# Fitting a nanobody to a YqcC family protein

A surface that mixes greasy and acidic side chains poses an awkward problem: a binder must cover the former without stranding the latter away from water. The site considered here, on a YqcC family protein from Succinimonas, combined a tyrosine-rich helix with loops bearing proline, leucine and several carboxylates. The binder was a nanobody. All structures and outcomes below are model-based predictions, and none was tested by experiment.

Target sequence: MSSFKELETILSEMENELKNLGLWDVPEPATEAFKSESPFYLDTMSFNEWLHYVLIRRLRDVIAASGKLPGKVRIFPYAYEYYNEDRSRYMGLLRSIHRLDSFFERTAAAS

Starting nanobody: EVQLVESGGGVVQPGGSLRLSCVASRIISNLRIMAWYRQTPGNQRDWLATIFRGGYTGYADSVKGRFTVSRDNAKNTVYLQMNSLRPEDTALYYCRDLIRGYWGQGTLVTVSS

Residues are numbered sequentially along each chain, without an antibody numbering scheme. At the start, the nanobody's CDR2 loop lay across the target's P39 and helical Y78, while CDR1 and CDR3 met target Y82 and E85. Each step made one or more swaps in the template, the best nanobody so far, and was judged against it.

## 1. Y56H

Y56H, in CDR2, was predicted to impair binding severely. The tyrosine had rested against the target's P39 and Y78, bridging loop and helix, but with histidine no reliable complex emerged. The smaller, more polar imidazole may have been a poor partner for those two rings.

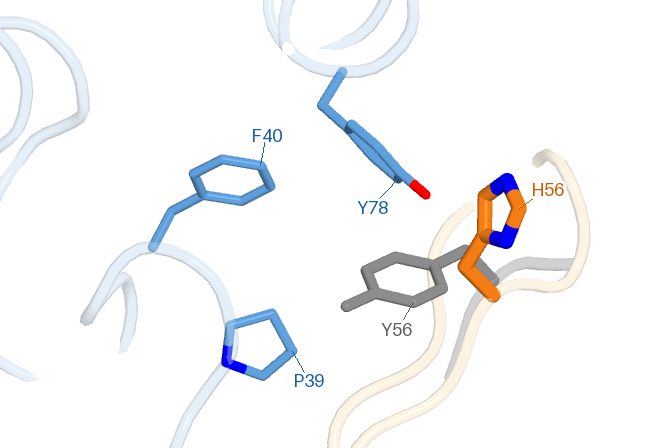
Y56H beside target P39, F40 and Y78, with the old side chain in gray, the new one in orange and target residues in blue. Throughout, dashed lines are the polar contacts of just the one model drawn; the text follows the consensus of the predictions, so the two can differ.

## 2. Y56S

With Y56S, the nanobody was predicted to bind far more weakly, and it could not be placed with confidence. Serine kept a hydroxyl but lacked the reach and ring surface that had met target P39 and Y78.

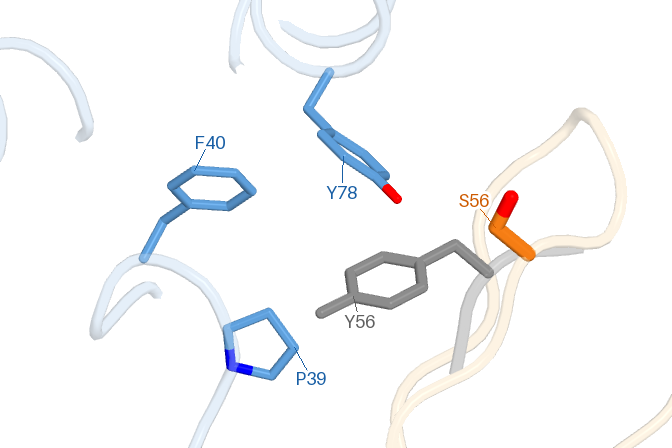
Y56S with target P39, F40 and Y78.

## 3. R100Q

R100Q, in CDR3, was predicted to impair binding sharply. The arginine had formed a salt bridge with target E85, and the glutamine variant had no dependable binding mode. A neutral amide cannot balance a carboxylate's charge, which probably mattered in this template.

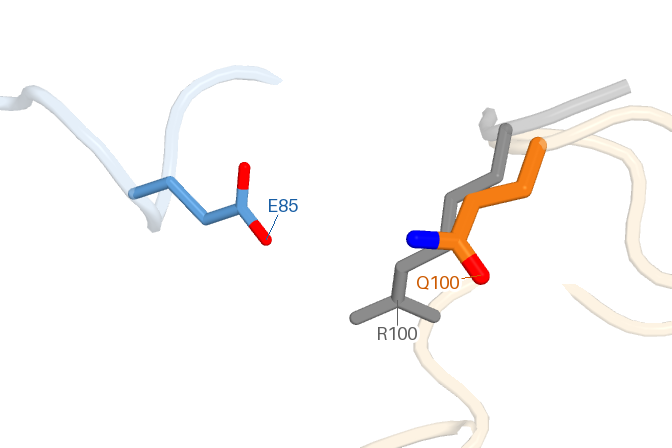
R100Q with target E85.

## 4. F52G

The CDR2 swap F52G was predicted to weaken binding greatly. Phenylalanine had sat among the target's P39, F40, L42, Y78 and E81; with glycine, the arrangement of the complex became uncertain. Removing the side chain presumably left a gap in a largely nonpolar patch and may also have loosened the loop.

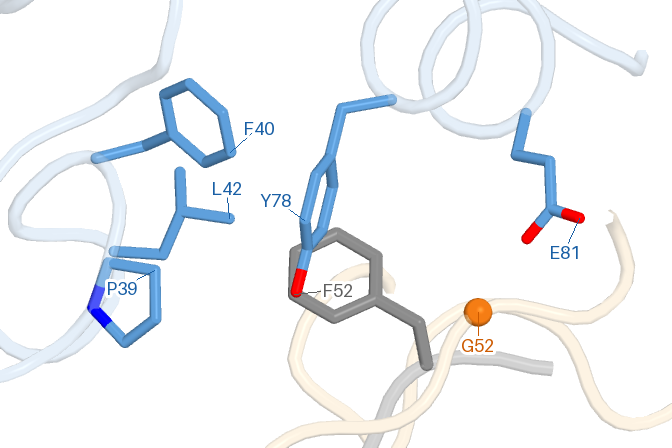
F52G among target P39, F40, L42, Y78 and E81.

## 5. I99T

I99T, in CDR3, left predicted binding essentially unchanged. Threonine lay against target Y82, as isoleucine had. Both branch at the beta carbon, and that shared shape may have preserved the contact despite the added polarity. The swap was not kept.

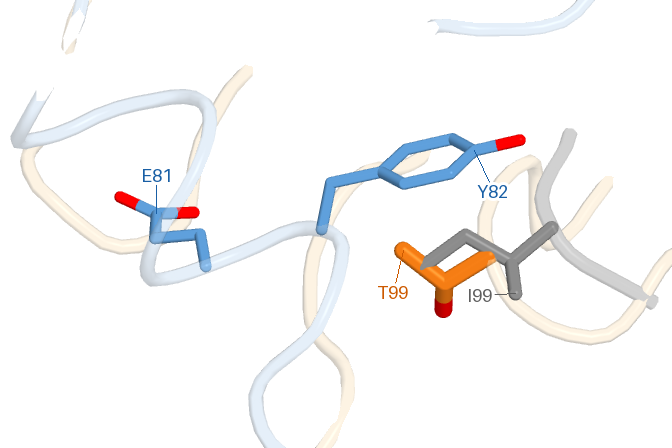
I99T with target E81 and Y82.

## 6. T50F

A large predicted loss of binding followed T50F in CDR2. Threonine had only grazed the target's S38 and P39, and the phenylalanine variant found no convincing position. The light contact apparently did not mean there was room for a benzene ring.

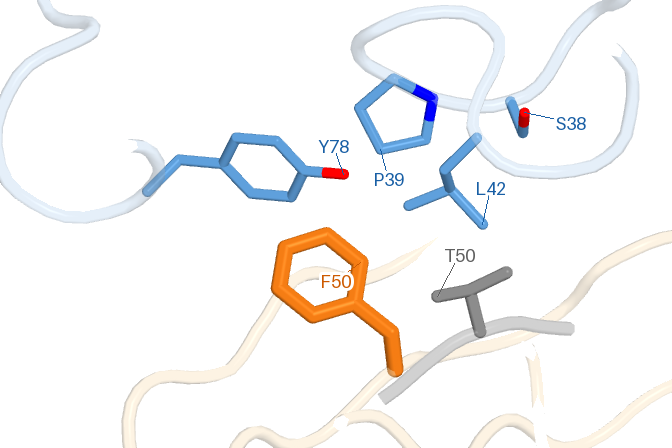
T50F near target S38, P39, L42 and Y78.

## 7. Y56N

Y56N was predicted to impair binding heavily. Tyrosine's packing on target P39 and Y78 gave way to an unreliable model. Together with histidine and serine, asparagine suggested that smaller polar groups could not replace a broad aromatic face here.

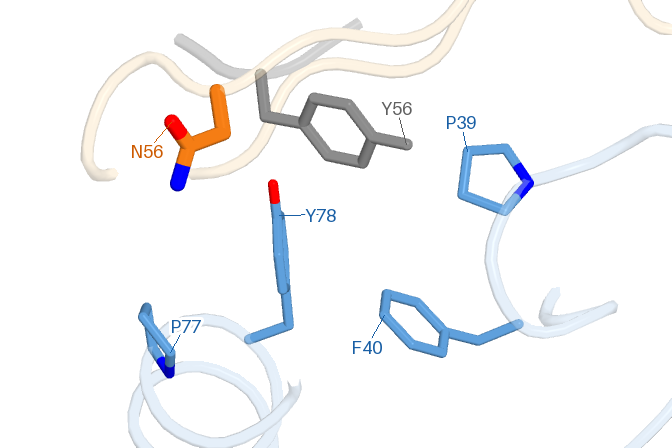
Y56N with target P39, F40, P77 and Y78.

## 8. I33Y

The CDR1 variant I33Y was predicted to bind much more weakly. Isoleucine had leaned on target Y82, whereas tyrosine yielded no trustworthy complex. An aromatic neighbor can look like an invitation to stack, but the space probably suited a compact aliphatic group better.

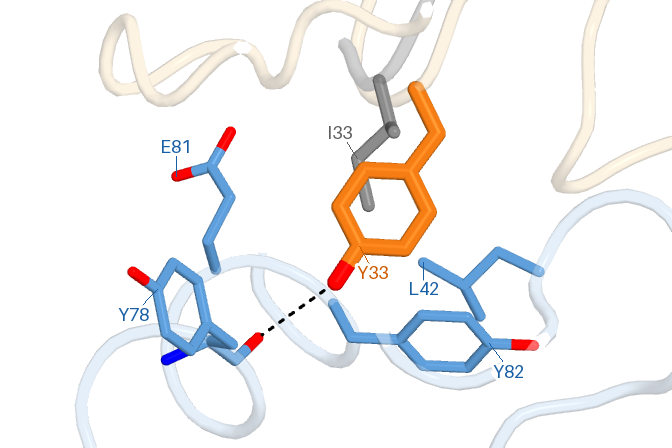
I33Y among target L42, Y78, E81 and Y82.

## 9. F52W

F52W was also predicted to impair binding severely. No well-defined complex replaced the one in which phenylalanine had met target P39, F40, L42, Y78 and E81. The indole may have been too large, so that this position seemed to need filling only up to a limit.

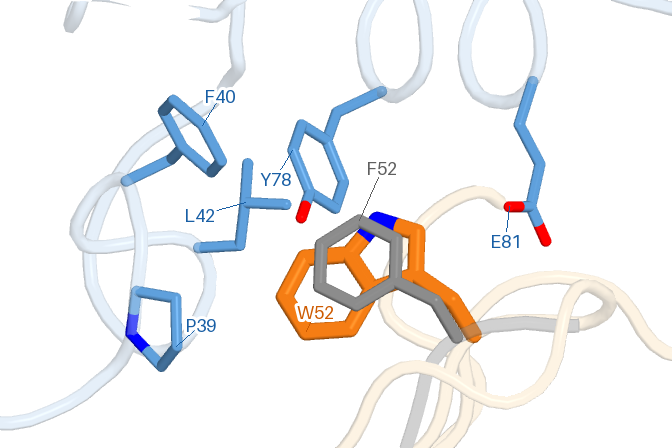
F52W among target P39, F40, L42, Y78 and E81.

## 10. I99V

I99V was predicted to improve binding. Valine touched target Y82 just as isoleucine had, so the contacts alone did not explain the gain. It may have fitted more easily by being one carbon smaller, while staying nonpolar where the similarly sized threonine did not. This variant became the template.

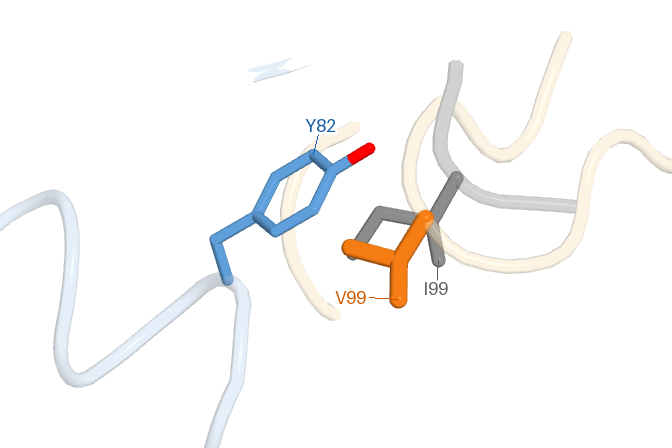
I99V against target Y82.

## 11. R32Y+L98E

With R32Y+L98E, the nanobody was predicted to bind more tightly. In CDR1, R32 had lain against target E85; Y32 instead packed against target E81 and N84 and hydrogen-bonded to N84. In CDR3, E98 kept the leucine's contact with target L42, and nearby nanobody R96 gained a hydrogen bond to the L42 backbone.

Tyrosine offers both a packing surface and a hydroxyl, which plausibly suited this polar edge, while glutamate's methylene groups could still meet a leucine. Neither swap was tried alone, so the credit could not be divided. Both entered the template.

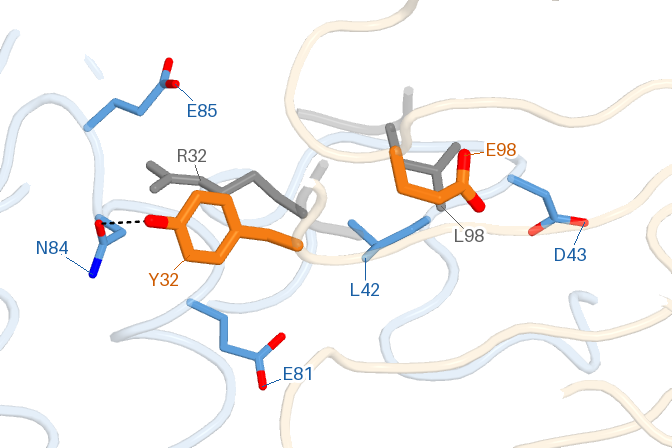
R32Y+L98E with target L42, D43, E81, N84 and E85.

## 12. F52E

F52E was predicted to impair binding drastically. The template's phenylalanine contacted target P39, F40, Y78 and E81, but the variant could not be positioned reliably. A carboxylate here would probably have lost water among the rings and faced repulsion from E81.

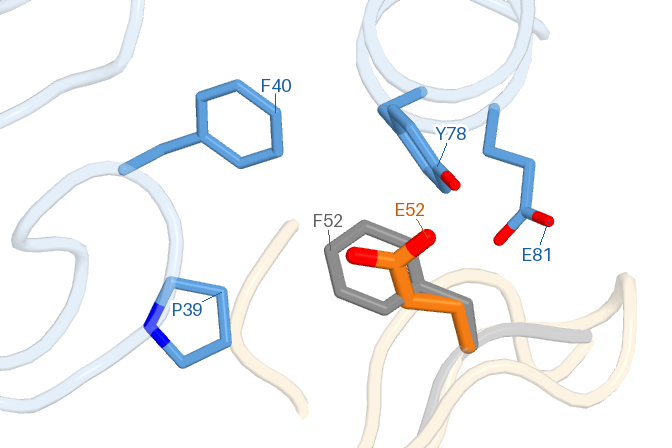
F52E laid onto the earlier design's pose, with target P39, F40, Y78 and E81.

## 13. I33F+Y56K

The pair I33F+Y56K was predicted to bind far more weakly. Nanobody I33 had by now been touching target L42, E81 and Y82, with Y56 still on P39 and Y78. The variant gave no credible complex. Crowding at 33 and loss of the ring at 56 both echoed earlier steps, and either could have been responsible.

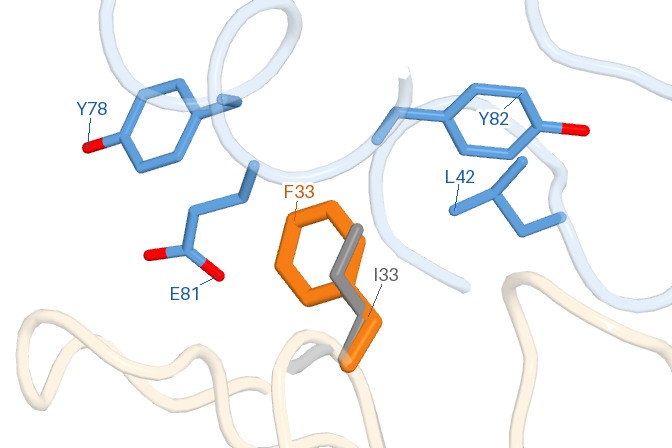
I33F laid onto the earlier design's pose, with target L42, Y78, E81 and Y82.

## 14. R96D

R96D, at the base of CDR3, was predicted to weaken binding greatly. Arginine had hydrogen-bonded to the backbone of target L42, and with aspartate the binding mode was left in doubt. The shorter side chain probably could not make that bond, and it brought negative charge toward an already acidic loop.

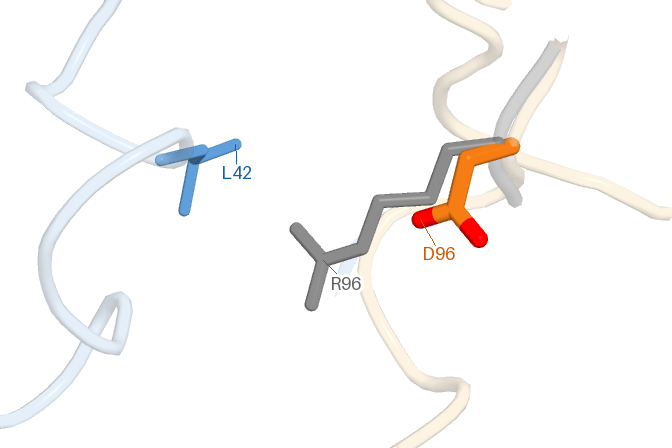
R96D laid onto the earlier design's pose, with target L42.

## 15. Y32F+Y56I

Y32F+Y56I was predicted to impair binding substantially, although a complex could still be modelled. F32 packed against target E81, N84 and E85 but lacked tyrosine's hydrogen bond to N84. I56 kept the contact with target Y78 and lost that with P39. A backbone hydrogen bond between nanobody G54 and target E81 also disappeared. Nonpolar contact alone seemed insufficient, though the two swaps could not be assessed separately.

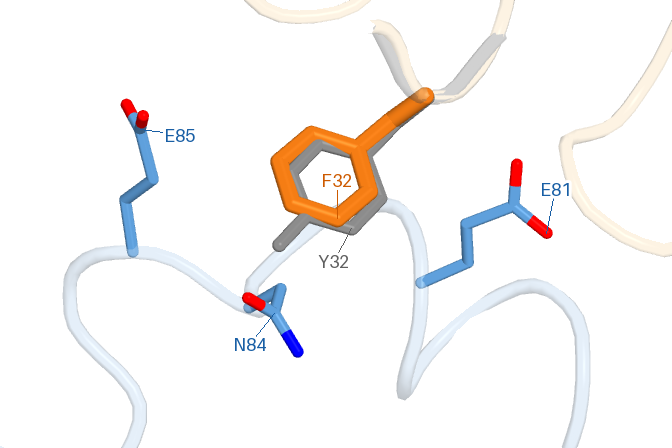
Y32F with target E81, N84 and E85.

## 16. F52H+V99I

For F52H+V99I, the prediction was much weaker binding. Nanobody F52 had met target P39, F40, Y78 and E81, and V99 had met Y82; the variant had no secure placement. Isoleucine at 99 had been compatible with the starting complex, which cast suspicion on the polar histidine without isolating its effect.

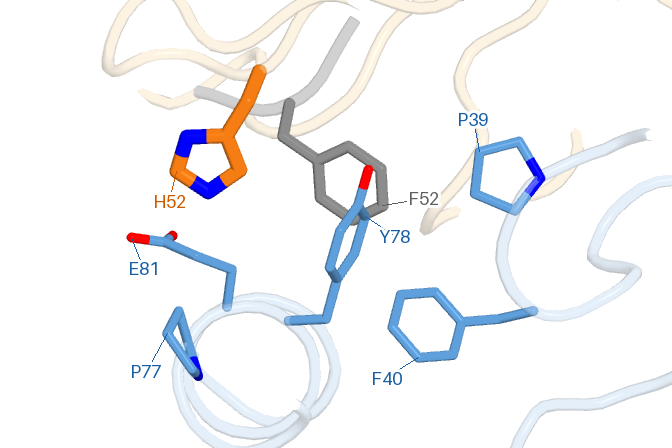
F52H with target P39, F40, P77, Y78 and E81.

## 17. F52L

F52L was predicted to improve binding. Leucine gave up phenylalanine's contacts with target P39 and F40, kept Y78 and E81, and added P77, shifting its packing toward the helix.

The neighbors adjusted too. Nanobody Y32 exchanged its hydrogen bond to target N84 for one to E85, against which it now also packed. Nanobody I33 left target L42 and gained Y78, and framework W47 lost touch with target D43. Considered alongside glycine, tryptophan, glutamate and histidine, leucine suggested that position 52 needed moderate nonpolar bulk but did not need a ring. The swap joined the template.

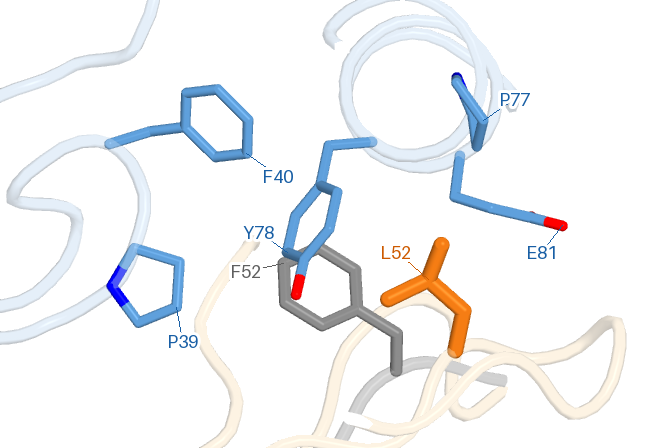
F52L among target P39, F40, P77, Y78 and E81.

## 18. V99L

V99L was predicted to impair binding markedly. Leucine still touched target Y82, but packing was lost between nanobody I33 and target Y78, and between nanobody R53 and target E81. Unlike valine, isoleucine and threonine, leucine branches at the gamma carbon, and its more distant bulk may have nudged the other loops away from the helix.

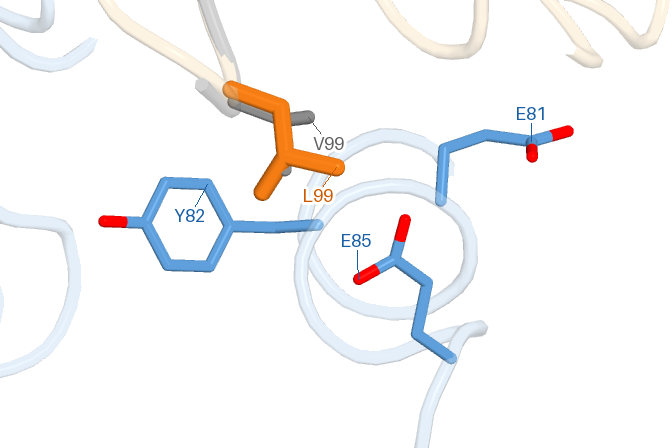
V99L with target E81, Y82 and E85.

## 19. G54S

G54S, in CDR2, made no appreciable difference to predicted binding. Serine, like glycine, only brushed target E81, while nanobody R53 lost its packing on that residue. This peripheral position seemed to tolerate a small side chain without profiting from it, and the template kept glycine.

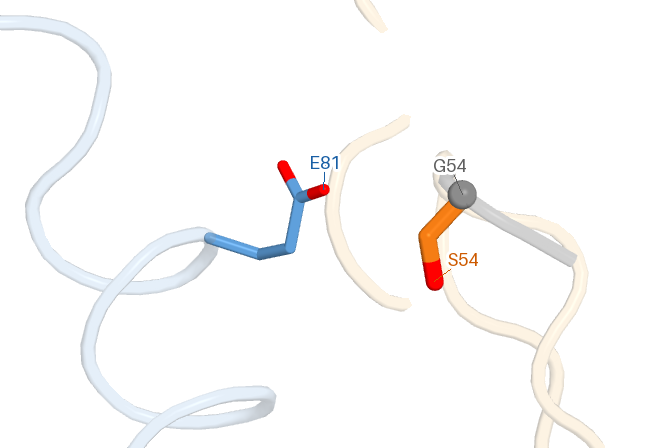
G54S near target E81.

## The resulting nanobody

The best design was the template from step 17, carrying R32Y+F52L+L98E+I99V. It was predicted to bind far more tightly than the starting nanobody, with a confidently modelled interface.

Final sequence: EVQLVESGGGVVQPGGSLRLSCVASRIISNLYIMAWYRQTPGNQRDWLATILRGGYTGYADSVKGRFTVSRDNAKNTVYLQMNSLRPEDTALYYCRDEVRGYWGQGTLVTVSS

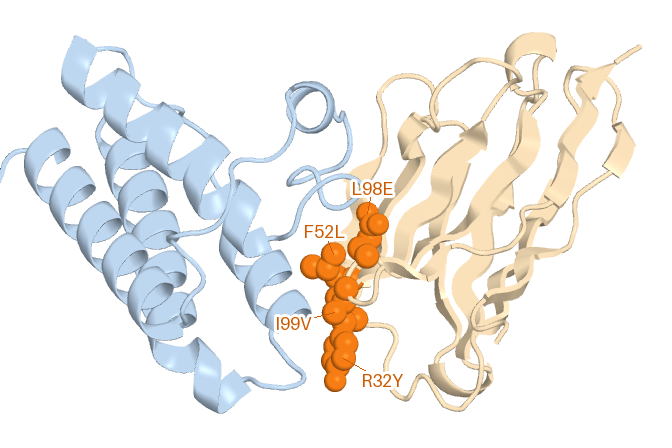
The whole final complex, with the target in pale blue, the nanobody in pale orange and the side chains that differ from the start as orange spheres.

## What the target asked of a binder

The predictions favored closely fitted packing along the target helix. Nanobody L52 met target P77, Y78 and E81, and I33 met Y78, E81 and Y82; both positions suited medium-sized aliphatic groups. Position 99 did best with small, nonpolar, beta-branched valine against target Y82. Position 56 favored tyrosine against target Y78, with a compact threonine nearby at 50.

Polar contacts surrounded this core. Nanobody Y32 hydrogen-bonded to target E85, and R53 formed a salt bridge with target E81, although it also lay near the like-charged target R87. On the target loop, nanobody R96 bonded to the L42 backbone, E98 and framework Y37 bonded to S38, and W47 covered E37, S38 and P39. Y32 and E98 were supported only as a pair. Arginine at 100 appeared important at the start, though it was not among the final contacts.

The predictions argued against aromatic bulk at nanobody positions 33 and 50, glycine, tryptophan or glutamate at 52, smaller polar residues at 56, aspartate at 96 and leucine at 99. On this surface they favored side chains of the proper size and branching over those that simply offered more area.